Minibinder design against the glycerol uptake operon antiterminator regulatory protein

Target sequence: MDMQTILKTNPVIAATEQDRLGEAMVSRACAILLMYGKLTKLMEEAETIRQSSKPIFLHTDLMNGLSNDKEAFRFLSTYIQPTGIVTTKGPMIRAAKKEGMLTIQRVFLIDSTSLTTTIKNVLENQPDAIEIMPGIAPSIISYIKEHLSQPIILGGLIWNMEQVNEALKSGADAVSLSKSEMWNHMTV

Starting binder: MSILEKARKIAKLLRSGDNKELLKVFRSLYYQIEGDEELFDFFEEFFSFDGEDFDKYMDKYEASQ

Predicted complex (target, then binder):
Amino acid sequence: MDMQTILKTNPVIAATEQDRLGEAMVSRACAILLMYGKLTKLMEEAETIRQSSKPIFLHTDLMNGLSNDKEAFRFLSTYIQPTGIVTTKGPMIRAAKKEGMLTIQRVFLIDSTSLTTTIKNVLENQPDAIEIMPGIAPSIISYIKEHLSQPIILGGLIWNMEQVNEALKSGADAVSLSKSEMWNHMTV
Amino acid sequence: MSILEKARKIAKLLRSGDNKELLKVFRSLYYQIEGDEELFDFFEEFFSFDGEDFDKYMDKYEASQ
């Protein structure tokens, strides 16, 4: 299954920590971004993750006890079997792809320098999708799509459905958000 | 404005819907933390939760100081 197919079912991603994983799994969100947690709790949830019909992405940068290296990604692919990973660290994209996981590269677009650097790094690393933070400046999306072909996810600091709708209108392929009451929203 | 004050302002602005000011304070905070890997990882988590559990994350930040 590829990123385009995942995002077309409902362009809302449930971003959550481990204690709300069950709530995210039964929501209408197209996928889960499991952001914060501990390696030991991840092992306790491994069977649940492996059997999930809803795609689950692990934010490896934020997982306490997990190194961000080749062996960690082999551990994930072998024992946890998530749909994919999210990382801010471009070189880790290639390591995760070698393990057969989908890859979301999270990027912070603060100024024109970060934009230029982001485009170069995405072209080098070839993630399966890009998550752009913060999610409250959607006007940048059209510019990004002129230079990159990956699906675009907007995330961070999203509080209401007006922001979600604006992001989608601006060309975002999905929105990642942590407000659980919004996970059951369907696109218009 | 301190890192802590900026974080509190972000949480407040998120609730009020003033996205222009929110983005300004976000950028200012980002520039303060980008060179410190531990601070950056902490605030990346905070931004990802959209300020929802603000007091929880501020308690964690203060305990780490």

All structures and changes in binding described here were predicted, not measured.

1. The predicted interface after R15L+R27H+Y31F was less stable than that of the starting binder, which was kept. In binder helix 2, R27 had hydrogen-bonded to the backbone of target I110, and Y31 to target D111, while R15 in helix 1 only grazed target W159. Losing those bonds may have mattered, but the candidate gave no reliable pose to show it.

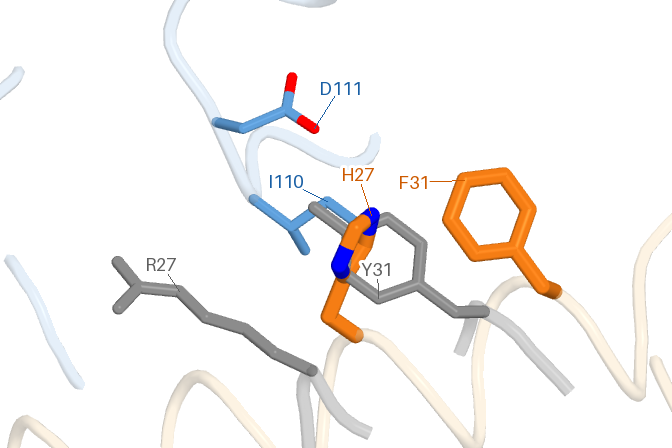
R27H+Y31F near target I110 and D111, with old side chains in gray, new ones in orange and target residues in blue. In every panel, a dashed line is a polar contact in that particular model; the text counts only contacts that most of the models share.

2. For N19I+R27M, the model expected binding to fall, so the starting binder stayed. Binder N19 had only brushed target I136 and Q163. Methionine cannot donate arginine's hydrogen bond to the target I110 backbone, which again suggested a role for R27, though the replacement was not isolated and the pose was uncertain.

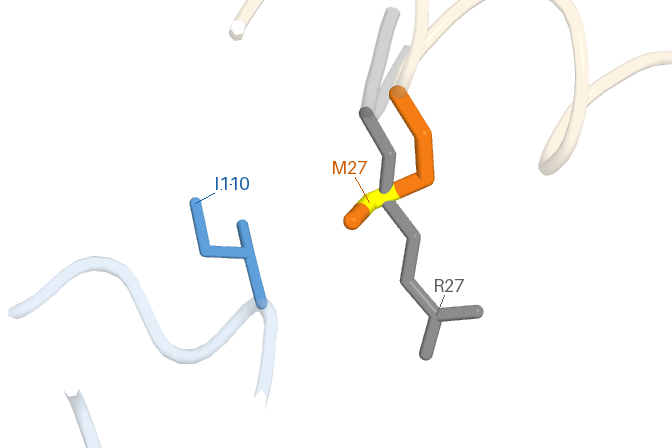
R27M beside target I110.

3. The A11V+L14S variant gained predicted affinity and became the best design so far. In helix 1, V11 rested against target W159, whereas alanine had made no steady contact. S14 kept leucine's contact with target L157, hydrogen-bonded to W159 and bonded through its backbone to target Q163. The pair may have suited tryptophan's combination of a nonpolar face and a polar NH.

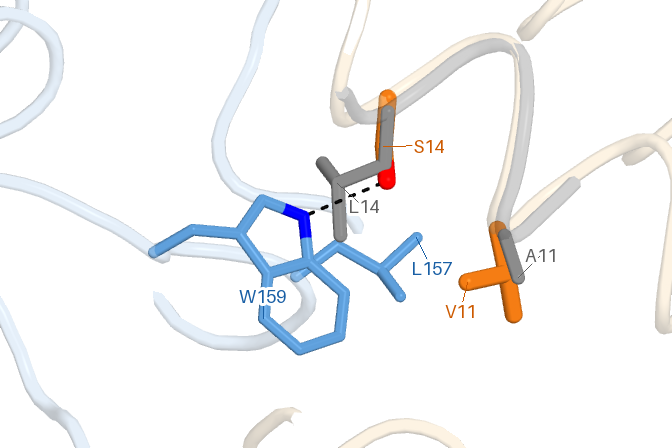
A11V+L14S near target L157 and W159, with the old binder laid onto the new pose.

4. Once E44D was made, the binder was predicted to grip more tightly than the best design so far, and the replacement was carried forward. In helix 3, D44 kept the hydrogen bond to target H59, the salt bridge with target R106 and the contact with target F108, and still lay near the like charge of target D61. It no longer pressed against R106, so the shorter acid perhaps fitted with less crowding.

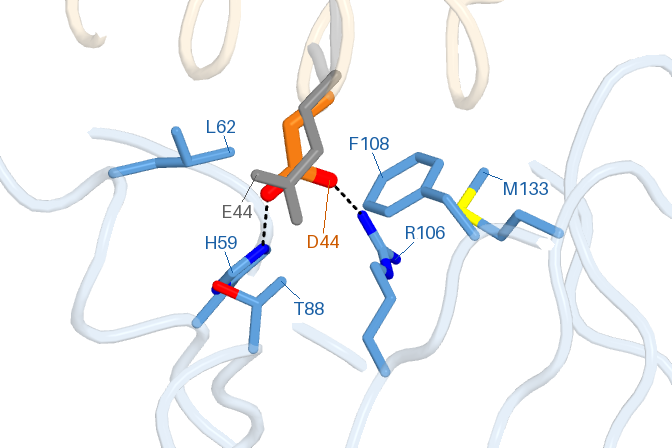
E44D among target H59, L62, T88, R106, F108 and M133.

5. The L23P+D41A+S48E variant's computed affinity decreased, and it was dropped. E48 gained a salt bridge with target R106 and a hydrogen bond to target S176 but approached the negative target E131, while A41 touched target L62. P23 lost leucine's packing against target P134, I136 and A137. That loss, proline's disruption of helix 2 or the charge repulsion could each have outweighed the gains.

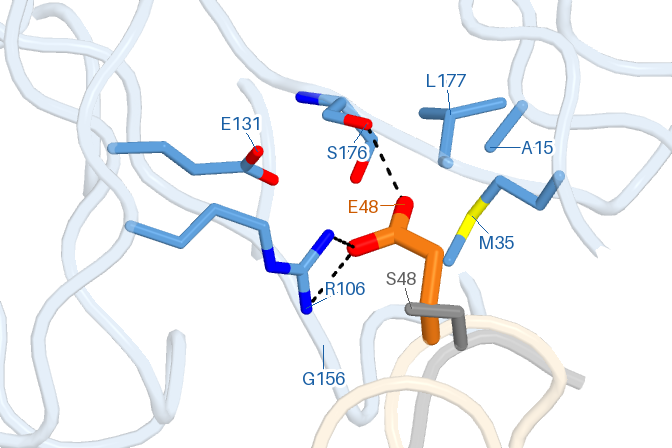
S48E with nearby target residues including M35, R106, E131 and S176.

6. The modelled interface after D44Y was far less stable than that of the best design so far, so D44 stayed. Tyrosine lay against target T88, R106 and F108 but gave up the H59 hydrogen bond and the R106 salt bridge. Aromatic packing was apparently a poor substitute for a compact acid at this polar site.

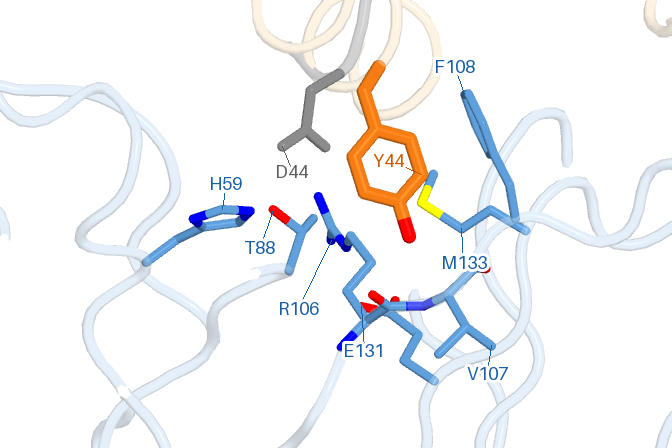
D44Y with nearby target residues including H59, T88, R106 and F108.

7. For Y30F+D41N+E45L, the model expected binding to rise, and all three were retained. F30 still met target F108 and I110, L45 still met target Y36 and L62, and N41 settled more firmly against L62. Removing a hydroxyl and two charges plausibly suited these largely nonpolar partners, although no single replacement could be credited.

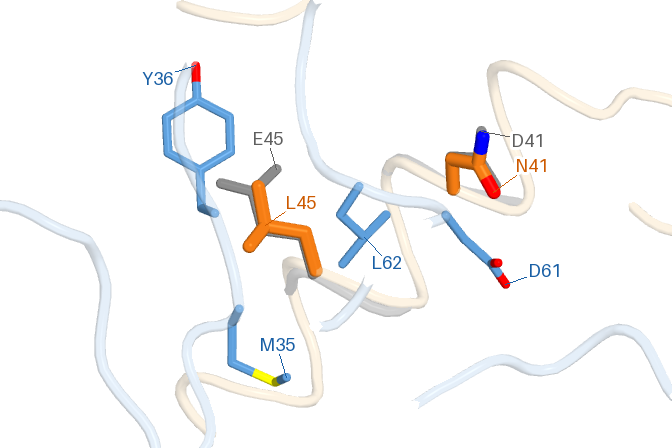
D41N+E45L near target M35, Y36, D61 and L62.

8. The F30Y+D44F+S48N variant lost predicted affinity against the best design so far and was set aside. Position 30 kept its partners, and N48 added backbone hydrogen bonding to target S178. F44 touched target F108 and M133 but had no polar link to target H59 or R106, a likely cost given the D44Y result.

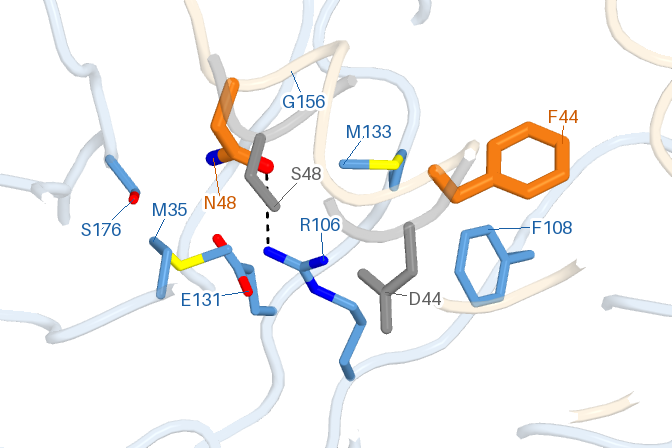
D44F+S48N with nearby target residues including M35, R106, F108 and M133.

9. With R15V+D44I, the binder was expected to hold the target more loosely than the best design so far, and neither replacement was kept. Binder positions 15 and 11 both lost contact with target W159. I44 nestled against target R106, F108 and M133 without aspartate's salt bridge or hydrogen bond. Either site could have been responsible.

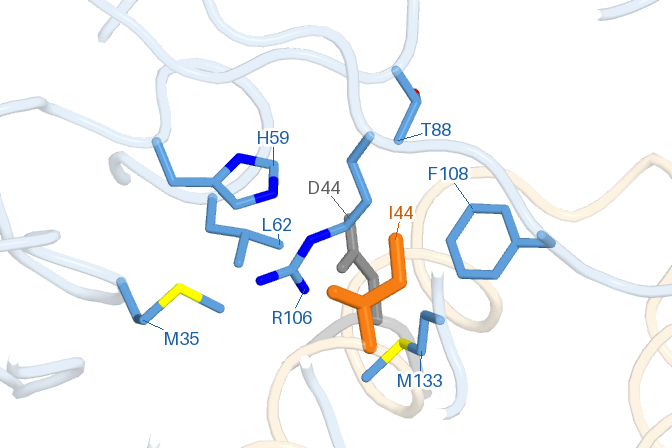
D44I with nearby target residues including H59, R106, F108 and M133.

10. The F26Y+E37D variant's predicted affinity was roughly maintained, and the best design so far stood. Y26 kept contact with target P134 but left target F108 and I110, while the shorter D37 lost the salt bridge to target K89. The contacts did not explain why these losses cost so little.

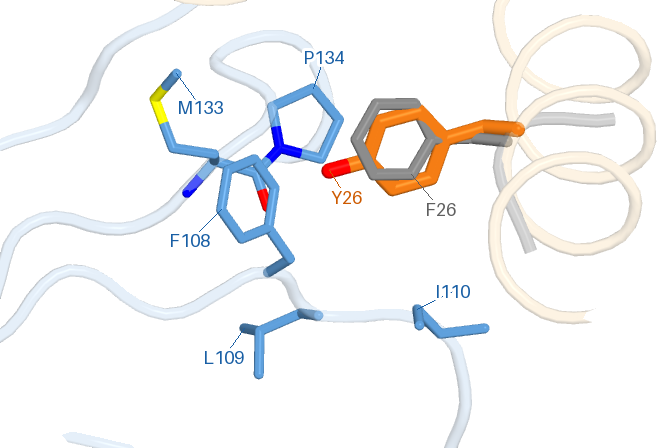
F26Y among target F108, L109, I110, M133 and P134.

11. After S16E+D44N+D50F, the computed interface was less stable, and the candidate was discarded. Position 16 made no steady contact either way. N44 hydrogen-bonded to target H59 and R106 but lacked the charge for a salt bridge. In the binder's loop, F50 lay against target G156, L157 and W159 and lost aspartate's hydrogen bonds to target L157 and S178. Either polar loss may have contributed.

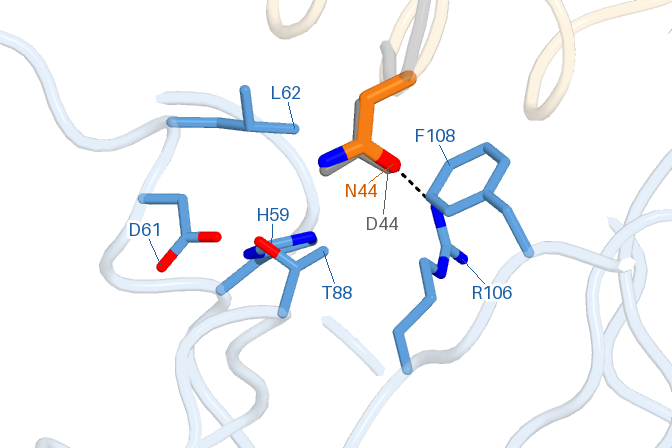
D44N among target H59, D61, L62, T88, R106 and F108.

12. For R15K+F49L, the model expected stronger binding, making this the best design so far. K15 stayed against target W159, and the smaller L49 kept target T16 and M35 while releasing target E17 and S178. Backbone hydrogen bonds appeared from binder S14 to target Q163 and from binder F47 to target L157, so the benefit may have come from a shift in how the binder sat.

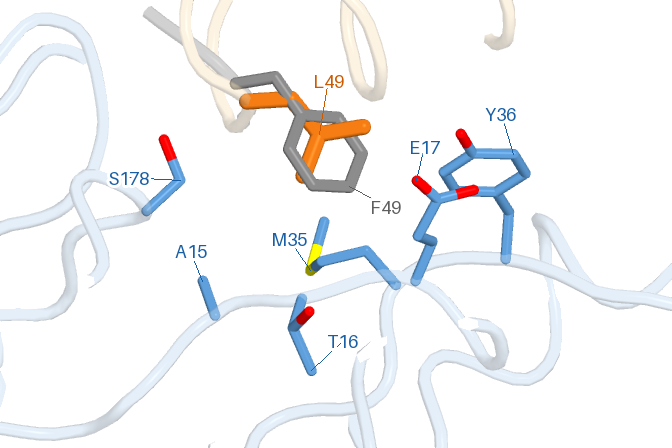
F49L among target A15, T16, E17, M35, Y36 and S178.

13. The N41V+F47S variant suffered a large loss of predicted affinity and was not taken further. V41 still touched target L62. S47 preserved the backbone hydrogen bond with target L157 but lost the ring's packing against that residue. Removing this hydrophobic bulk from helix 3 seemed the likelier cause, though it was not tested alone.

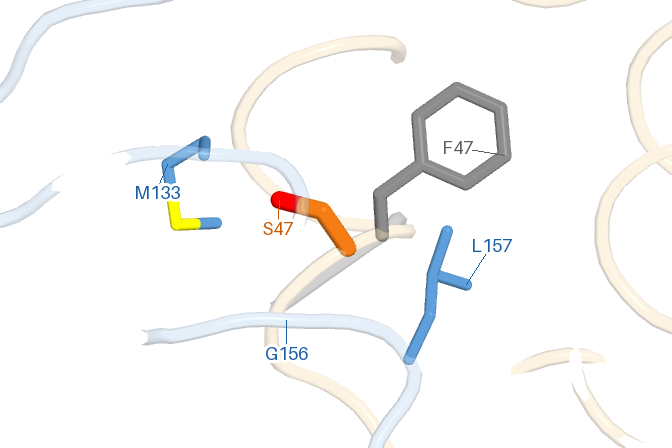
F47S near target M133, G156 and L157.

14. Once S14W+D44W was made, the modelled grip was far looser than that of the best design so far, which was kept. No dependable pose emerged. S14 had hydrogen-bonded to target W159 and Q163, and D44 had engaged target H59 and R106. Tryptophan probably crowded one or both sites, besides removing the charge at position 44.

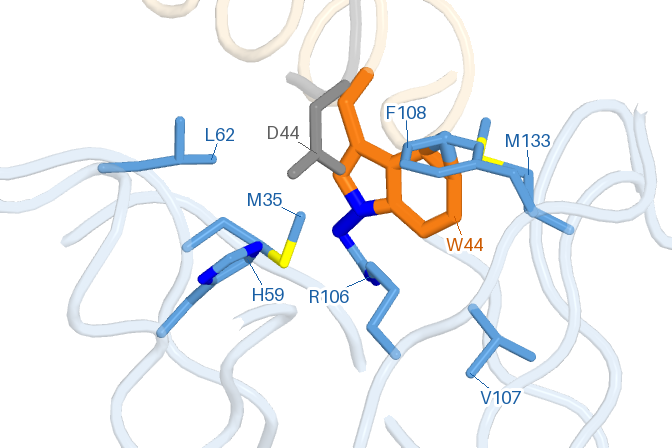
D44W with nearby target residues including H59, R106, F108 and M133.

15. The F46L+D50Q+F54Q+D59E variant's predicted affinity increased, and all four replacements were adopted. D50 had held only a backbone hydrogen bond to target S178, whereas the longer Q50 bonded to the backbones of target I158, S178 and K179 and rested on target W159. Glutamine can both donate and accept hydrogen bonds, which plausibly suited these loops. Binder Q54 also reached W159, and binder D53 formed a salt bridge with target R20. Binder positions 46 and 59 made no steady contact, and the individual effects were not separated.

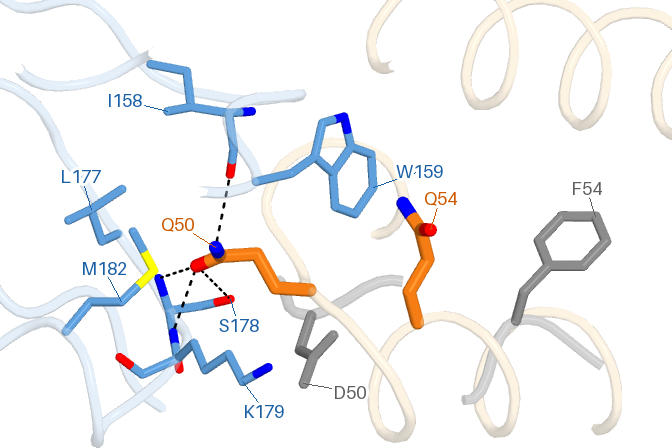
D50Q+F54Q among target I158, W159, L177, S178, K179 and M182.

16. The predicted interface after L22W was less stable than that of the best design so far, so leucine stayed. L22 had only skimmed target P134, I136 and L157. Tryptophan pressed against P134 and L157, but binder S14 lost L157 and binder L23 lost target L109, suggesting that the large ring displaced its neighbours.

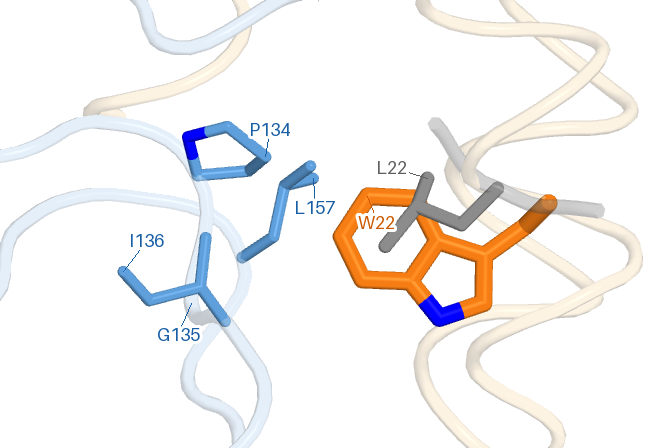
L22W near target P134, G135, I136 and L157.

The best design overall was candidate 15, which had a confidently modelled interface and was predicted to bind far better than the starting binder.

Final binder: MSILEKARKIVKLSKSGDNKELLKVFRSLFYQIEGDEELFNFFDLLFSLQGEDQDKYMEKYEASQ

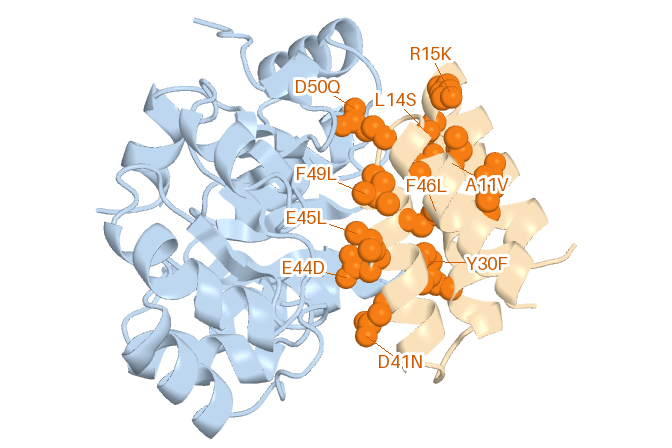
The final complex, with the target in pale blue, the binder in pale orange and side chains that differ from the start as orange spheres.

The predictions favored a short acid at binder position 44, facing target H59 and R106. Aspartate beat glutamate and, by a wide margin, tyrosine in single replacements, and every candidate that removed the charge fared worse. Around it they favored hydrophobic binder side chains: L23, F26, F30 and F40 over the target patch formed by F108, I110, P134 and I136, L45 on target M35 and Y36, and F47 on target M133 and L157.

Near target W159, the favored binder combined packing from V11, K15 and Q54 with hydrogen bonds from a small S14 and a longer Q50, although these all arrived in groups. The predictions argued against bulk at binder positions 22 and 44 and, less directly, against proline at 23, replacing R27, shrinking F47 or enlarging S48.